# A nanobody against a bacterial iron-sulfur cluster assembly accessory protein

Let's begin with a tyrosine. It sat at the end of a glycine-rich stretch in our target, a bacterial iron-sulfur cluster assembly accessory protein, close to a short helix that mixed acidic and hydrophobic side chains. Facing that surface was a 116-residue nanobody.

Here is the target: MGNQTLHITESAKSRISLMREKKDDPSLNLRVTVNGGGCAGYEIELAFDNAVSKEDTVFEGCVVTDDISLDLIKDSKIDFVTSTMGEEFKVLNPNAVSQCGCGTSFSL

And here is the starting binder: QVQLVESGGGLVRTGGSLRLSCAASGSGLRAVRHKWYRQAPGLQREWIATIYFSGDTDYASSVEGRFTGSRENEETVYLYLNNLEPEDTAVYYCEVFDLFNRQYYWGQGTQVTVSS

Computed backbone of the complex, before any changes:
């Protein structure tokens, strides 16, 4: 039981702020959820919502995850990257043994 | 269908030891957190240990230092009960959280009886 945290990059924060403006909802957070499945056994689901329940932790005022998901992605970096293939949020999990090339599936 | 089975209980003398097992069977479950509880006759069910996916553990103060939880793999965890006292007599239950359907599952329990 160590401290569980997420590192949110300035790029990700800026993108979340933009989404809040586009949706006219200053309470939106990027929700990070881990589900079973995907090519590597665990799959990241990213969504914007404004709900926060008692099982949730909000990081840096803009990223939310539930305590089960946090256990699996602790110490991850949440980034927003731009490439020739497009723009996307990425979750970089230092505890992952492997990750699918799209960045949405990982093994532990 | 997920089935969760505790085993390893039995009758043991004061000061003795047992190893309890909690195993999933017949499933494709993605288990990520296990908890051990116990219930003595006439008492409420008491949380005693949590075994995280990583293998990290937390314990209730009533058992810390005597009981040790461990994870063998995603499907199987153990609870080692040492220096048992008559007050440890109870049915021991395992709870698991399955990430595929995000549901909790419980076993039927295993009886531990500690004699003087």
């Amino acid at each position: 039981m160590g401290n569980q945290t997420l590192h949110i990059t300035e790029s990700a924060k800026s993108r979340i702020s933009l989404m809040r403006e586009k949706k006219d909802d200053p309470s939106l957070n990027l929700r990070v959820t881990v589900n079973g499945g995907g090519c590597a056994g665990y799959e990241i689901e990213l969504a914007f919502d404004n709900a926060v329940s008692k099982e949730d932790t909000v990081f840096e005022g803009c990223v939310v995850t539930d305590d089960i998901s946090l256990d699996l992605i602790k110490d991850s970096k949440i980034d927003f990257v731009t490439s020739t293939m497009g723009e996307e949020f990425k979750v970089l999990n230092p505890n992952a043994v492997s990750q699918c090339g799209c960045g949405t599936s990982f093994s532990l | 269908q997920v089935q969760l089975v505790e085993s390893g209980g039995g009758l043991v003398r004061t000061g003795g030891s047992l190893r309890l097992s909690c195993a999933a069977s017949g499933s494709g479950l993605r288990a990520v957190r296990h908890k051990w509880y116990r219930q003595a006759p006439g008492l409420q069910r008491e949380w005693i240990a949590t075994i995280y996916f990583s293998g990290d553990t937390d314990y209730a103060s009533s058992v810390e230092g005597r009981f040790t939880g461990s994870r063998e793999n995603e499907e199987t965890v153990y609870l080692y009960l040492n220096n048992l006292e008559p007050e440890d007599t109870a049915v021991y239950y395992c709870e698991v959280f399955d990430l595929f359907n995000r549901q909790y599952y419980w076993g039927q329990g295993t009886q531990v009886t500690v004699s003087s």

Every structure and every effect on binding that I'll describe came from a computer's assessment of the interface, and none was measured. Each variant was made from the baseline, meaning the best design so far. Numbering runs sequentially along each chain, without an antibody scheme, and mutations are always in the binder.

## CDR1 and CDR3 across the helix and strands

We start with R33W, in CDR1. The arginine formed salt bridges with target D67 and D71 and rested against I68, all on the helix. Here's the takeaway: predicted binding deteriorated. The variant could not be placed reliably, plausibly because tryptophan offered those aspartates no positive charge.

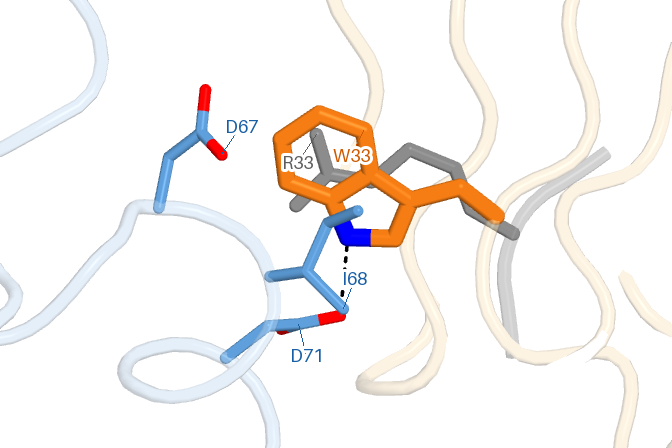
R33W beside target D67, I68 and D71, with the old side chain gray, the new one orange and target residues blue. The close-ups each come from a single predicted structure, whose polar contacts are dashed; some don't hold up in repeat predictions, and the text doesn't count them.

L99Y changed a CDR3 leucine that nestled against target V34, N35, G36 and our tyrosine, Y42. For the binder in complex with the target, this was predicted to be an affinity-reducing change. No dependable pose emerged. A long, rigid ring with a polar tip may have fitted poorly in the leucine's space.

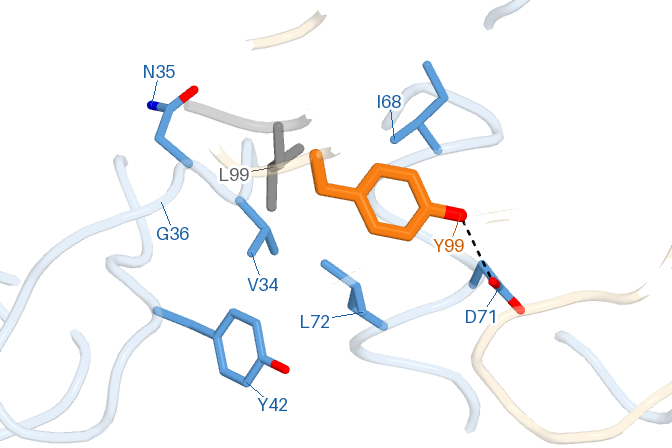
L99Y with target V34, N35, G36 and Y42.

Farther along CDR3 came R102Q. This arginine hydrogen-bonded to the backbone of target V34 and formed a salt bridge with D66. With R102Q, the modelled complex seemed about as tightly bound, and the baseline stayed. The glutamine only grazed target N35. Elsewhere, binder E74 gained a hydrogen bond to target Y42, while binder R33 lost its packing against target I68. Gains and losses may have roughly cancelled.

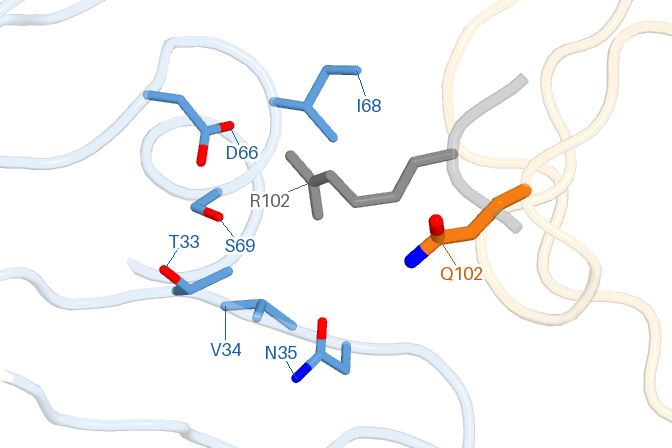
R102Q near target V34, N35 and D66.

R33K, D98S and F100K arrived together. Binder R33 held the helix aspartates and touched target I68; in CDR3, D98 had no lasting contact, and F100 leaned on target G36. Introducing the three mutations increased predicted affinity, and they became part of the baseline.

K33 kept target D67 and I68 but let go of D71, and neither S98 nor K100 engaged the target steadily. Binder V32 shifted from target L72 to I68, and binder Y52 gained a hydrogen bond and packing with target D67. Perhaps the binder settled better on the helix, though no single mutation can take the credit.

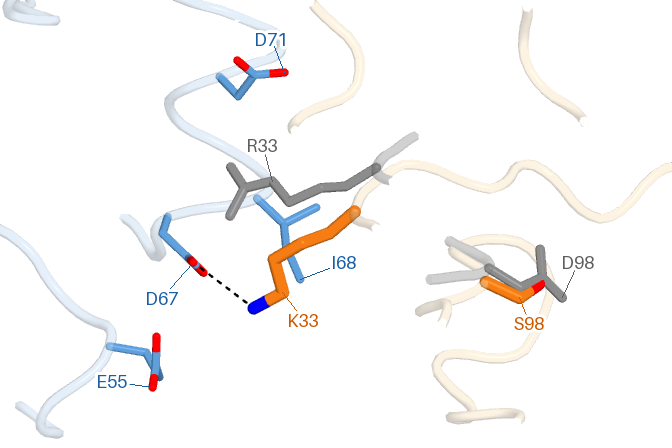
R33K and D98S with target E55, D67, I68 and D71.

## Around the acidic helix

Now consider S54R, in CDR2. The serine hydrogen-bonded to target D71 and K74, and its backbone also bonded to D71. Against the target, this variant was predicted to perform far worse than the baseline. Its placement was uncertain. Arginine was probably too long to reproduce those close bonds, and would have brought positive charge toward target K74.

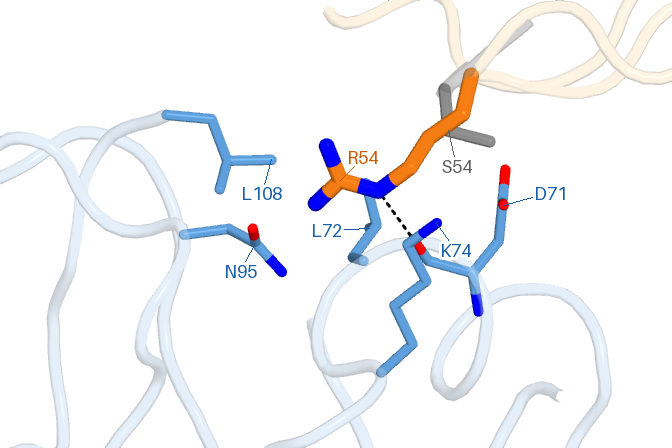
S54R beside target D71, L72 and K74.

Y52F was paired with F97A. In CDR2, Y52 hydrogen-bonded to target D67 and lay against D67 and D71; in CDR3, F97 touched target I68. Due to these mutations, the modelled interaction was undermined, and no clear arrangement emerged. Losing the tyrosine hydroxyl, the hydrophobic cover over target I68, or both could explain it.

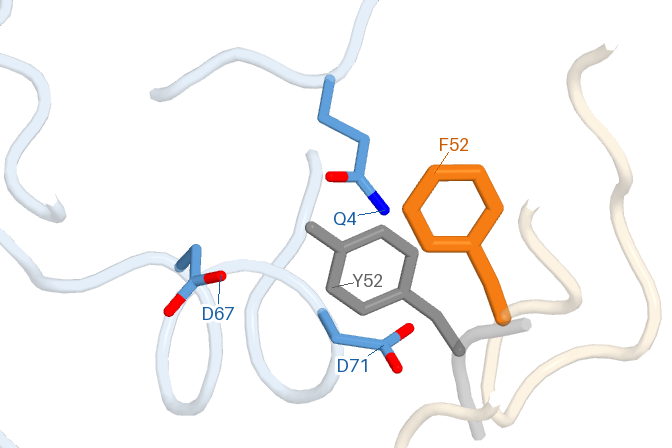
Y52F with target Q4, D67 and D71.

Y52R and F53K replaced adjacent rings in CDR2. Y52 contacted the helix aspartates, while F53 rested on target L72 and L108 and bonded through its backbone to D71. The takeaway for this pair: computed binding deteriorated sharply. There was no trustworthy pose to inspect, but positive charge near an acidic helix apparently could not replace what the rings supplied.

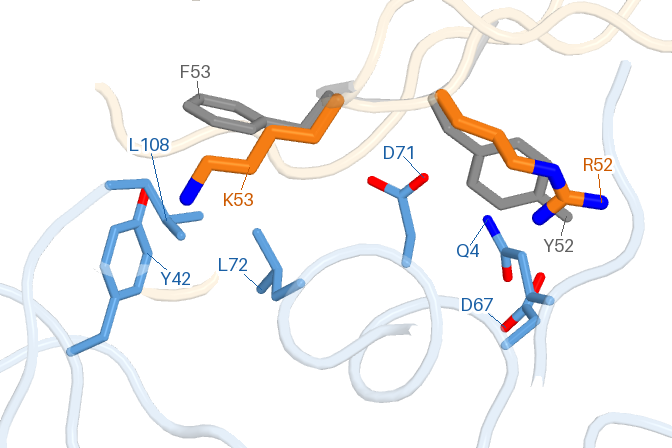
Y52R and F53K laid onto the earlier design's pose, with target D67, D71, L72 and L108.

V32M, T57I and L99I spanned all three loops. V32 touched target I68, T57 brushed target M1, and L99 lay between target V34, N35, G36 and Y42. In the modelled complex, this was a strongly affinity-reducing combination. The binder found no convincing position, and this variant alone could not tell us which mutation was responsible.

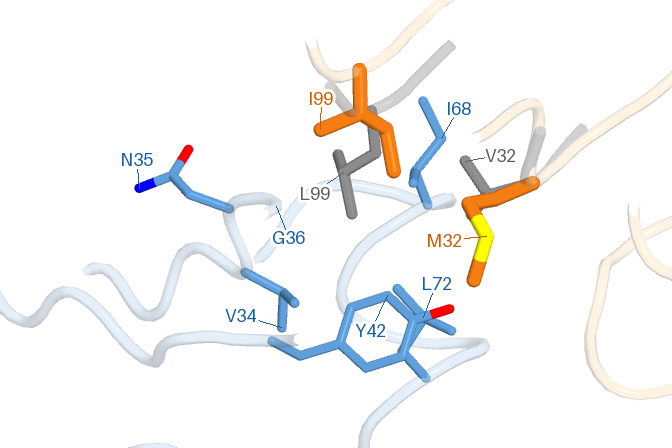
V32M and L99I laid onto the earlier design's pose, with target V34, Y42, I68 and L72.

Y52K with S54G altered two hydrogen-bonding side chains, the tyrosine that reached target D67 and the serine that reached target D71 and K74. With both mutations, the predicted complex seemed much more loosely bound. Its geometry was unresolved, but removing both hydroxyls probably dismantled much of CDR2's polar network.

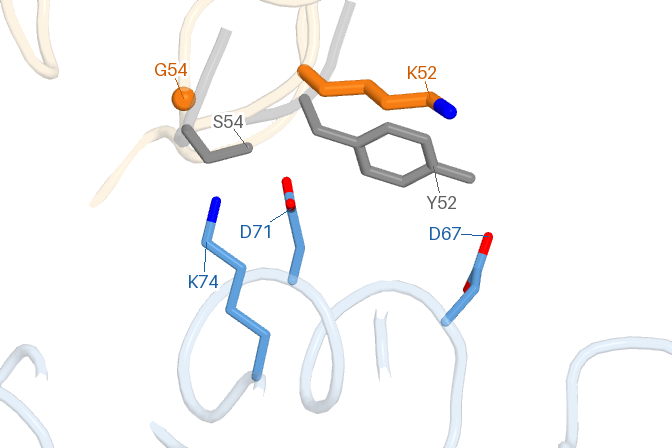
Y52K and S54G near target D67, D71 and K74.

Then V32M appeared alone, replacing the CDR1 valine against target I68. Introducing it greatly decreased predicted affinity and left no reliable pose. The longer methionine may have crowded the helix. This mutation was therefore enough to account for the earlier triple's decline, leaving the effects of T57I and L99I open.

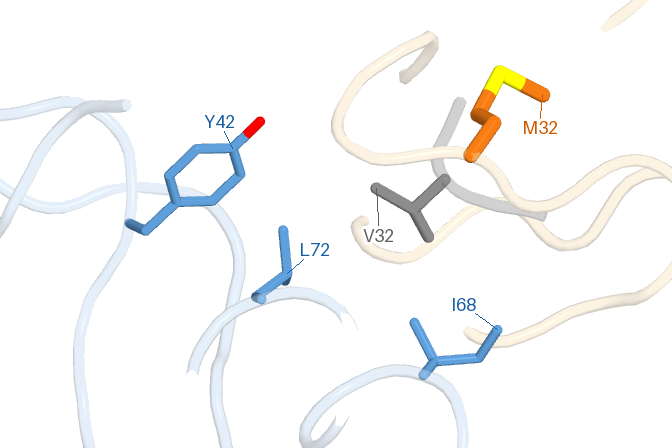
V32M with target Y42, I68 and L72.

## The Y42 patch and the rim of CDR2

L99I returned, now with Y104G. The leucine touched target V34, N35, G36 and Y42, whereas Y104, also in CDR3, had no persistent target contact. Against the target, this variant performed better than the baseline in the predictions, and both mutations were carried forward.

I99 retained target V34, N35 and Y42 but no longer packed against G36, and G104 made no steady contact. Those contacts don't explain the gain. Isoleucine's branching or a change in the loop's flexibility might have helped, but the two were not separated.

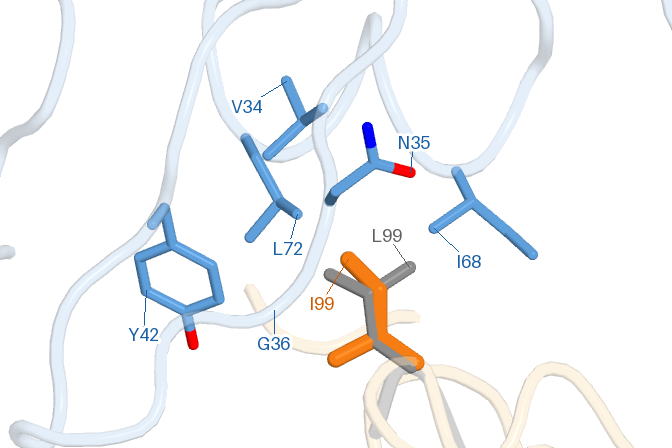
L99I beside target V34, N35, G36 and Y42.

D56H, T57L and D58W rewrote a stretch of CDR2. Only D56 had steady contacts: a hydrogen bond to target Q4 and a salt bridge to K74, with the like-charged D71 nearby. Due to this trio, the predicted interaction was severely undermined. No pose was well defined. Losing the salt bridge may have outweighed any relief from repulsion, although the new leucine and tryptophan could also have disturbed the loop.

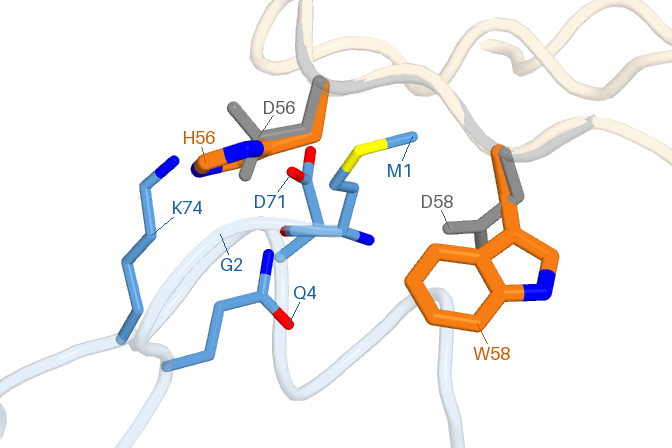
D56H and D58W laid onto the earlier design's pose, with target Q4, D71 and K74.

Next came Y59L with I99M. Y59, in CDR2, had no regular partner on the target, while I99 sat against target V34, N35 and Y42. The takeaway here: expected binding deteriorated greatly, and the new contacts could not be read. Flexible methionine may have filled the patch less well, or Y59 may have supported the binder's own structure.

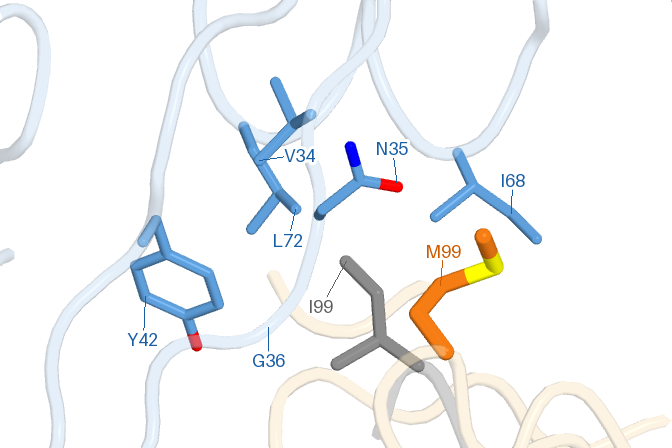
I99M laid onto the earlier design's pose, with target V34, N35 and Y42.

R30L was combined with Y52R. In CDR1, R30 lay along target A40 and Y42, hydrogen-bonding to Y42 and the G41 backbone; binder Y52 still met the helix aspartates. For the complex, this was computed to be a heavily affinity-reducing change, with no settled pose. Both original side chains had made hydrogen bonds, so either loss could have mattered.

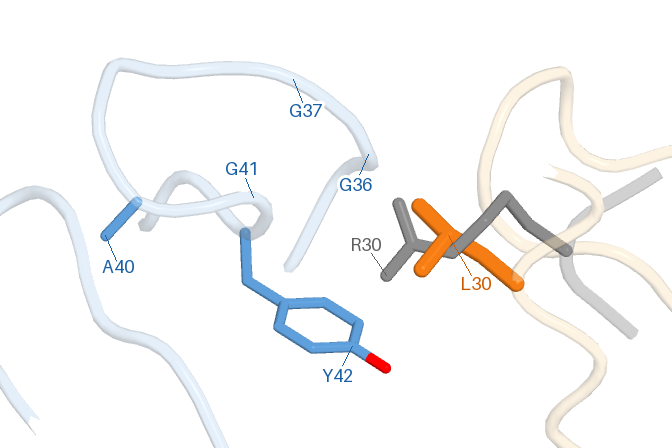
R30L with target A40, G41 and Y42.

R30F and D56Y put rings in place of two charges. R30 contacted target A40, G41 and Y42, and D56 bonded to target Q4 and K74. With these mutations, the modelled complex seemed far more loosely bound. Its arrangement remained doubtful, but phenylalanine could not supply arginine's hydrogen bonds, nor tyrosine a salt bridge, which suggests a reason.

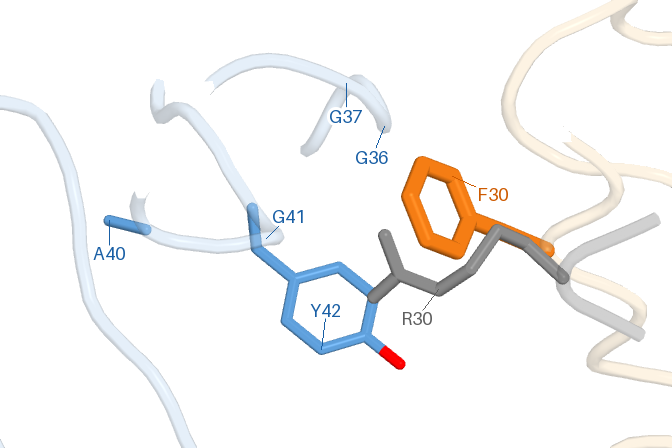
R30F near target G36, G37, A40, G41 and Y42.

## The surface from Y42 to I68 and L72

R30L, F53N and F97L came as a set. R30 engaged the target's Y42 region, F53 covered target L72 and L108, and F97 met target I68. Introducing the set decreased predicted affinity.

This time we could see details. L30 still touched target Y42, but without the hydrogen bonds or the A40 contact. N53 kept the backbone bond to target D71 and contact with L72, but lost L108. L97 stayed against target I68. Binder I99 gained a backbone-to-backbone hydrogen bond with target G36, while binder S54 lost its bond to target K74. The thinner contacts in CDR1 and CDR2 offer a likely explanation, though none was tested alone.

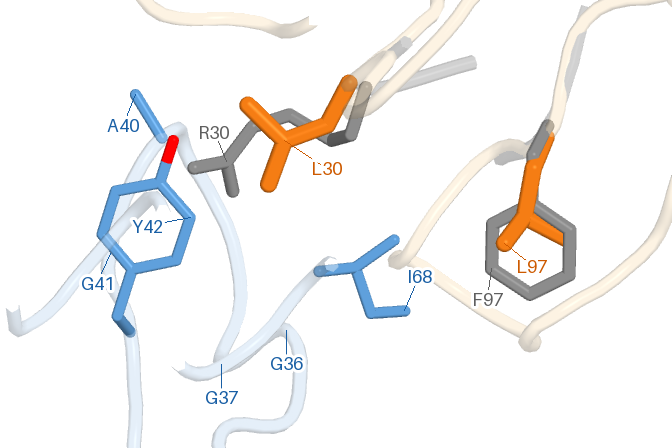
R30L and F97L with target A40, G41, Y42 and I68.

Now take Y52E, D56E and R102Y. Y52 lay against target D67 and D71, D56 reached target Q4 and K74, and R102 hydrogen-bonded to target N35 and the V34 backbone. Against the target, this variant's predicted performance was far below the baseline's. It had no credible placement. Glutamate at 52 could have repelled the helix aspartates, with the other mutations possibly adding to the cost.

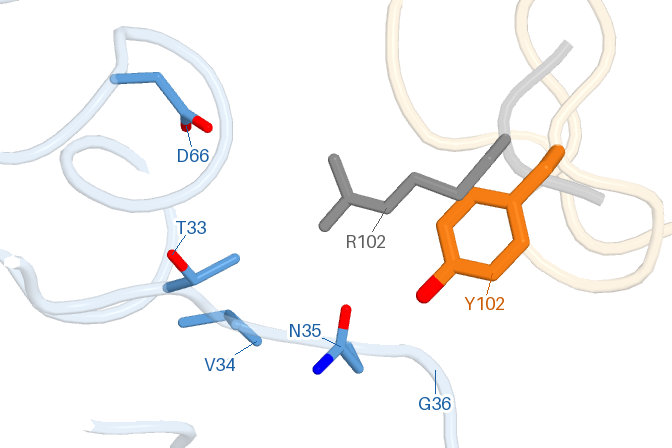
R102Y laid onto the earlier design's pose, with target V34, N35 and D66.

K33S shortened the lysine that paired with target D67 and rested on I68. Due to this one mutation, the computed interaction was badly undermined, leaving the pose uncertain. Together with R33W, it suggested that this position needed both reach and positive charge.

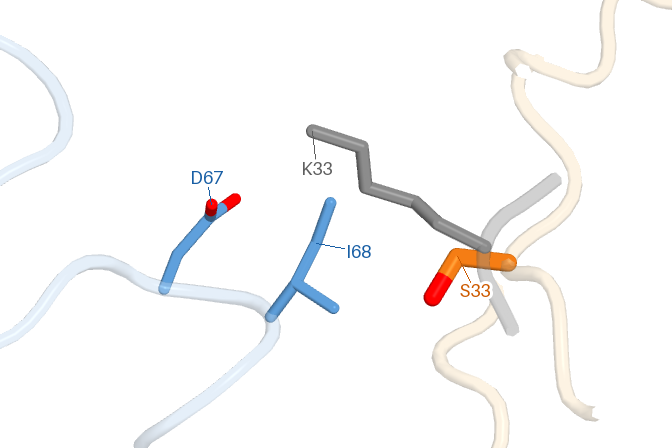
K33S beside target D67 and I68.

F97I exchanged the CDR3 ring against target I68 for a smaller, branched side chain. Here's the takeaway for F97I: predicted binding improved, and the mutation was kept. I97 only skimmed target I68, but binder R102 now packed against that residue, while binder I99 lost contact with target V34. The smaller side chain may have let CDR3 settle differently.

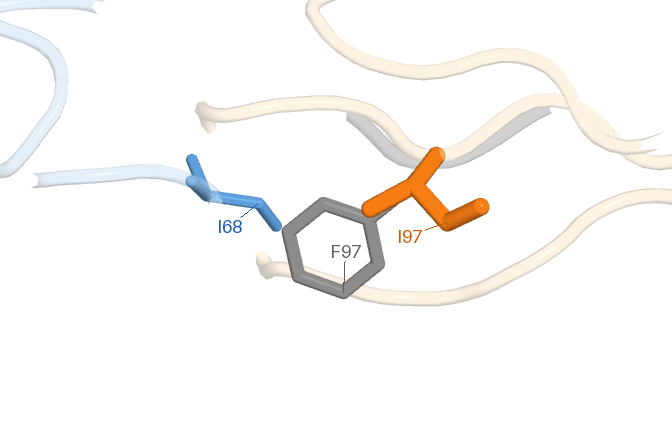
F97I with target I68.

## The whole interface

That variant was the best overall, with predicted binding far better than at the start and a confidently modelled interface. It carried R33K, F97I, D98S, L99I, F100K and Y104G.

Here is its sequence: QVQLVESGGGLVRTGGSLRLSCAASGSGLRAVKHKWYRQAPGLQREWIATIYFSGDTDYASSVEGRFTGSRENEETVYLYLNNLEPEDTAVYYCEVISIKNRQGYWGQGTQVTVSS

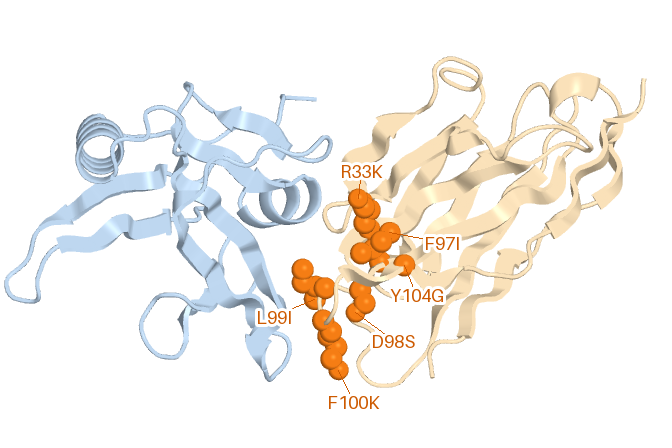
The final complex, with the target pale blue, the binder pale orange and side chains that differ from the start as orange spheres.

So what did this target want? At the helix, the predictions favored a long, positive side chain at binder position 33, a compact valine at 32, and a small hydrogen-bonding serine at 54. Single mutations supported each of these. The best design also kept Y52 against target D67, F53 over target L72 and L108, and D56 paired with target K74, although those positions were only changed in combinations.

Around target Y42, the predictions favored a branched aliphatic residue at binder position 99 and, again judging from combinations, a hydrogen-bonding arginine at 30. Isoleucine was preferred to phenylalanine at 97. Binder R102 ultimately reached target V34, D66, I68 and S69, though glutamine had served about as well in the starting design.

The predictions argued against methionine at 32, tryptophan or serine at 33, arginine at 54 and tyrosine at 99, and against combinations that traded CDR2's rings for charges. Even beside an acidic helix, they favored close fit and well-placed hydrogen bonds over simply adding positive charge.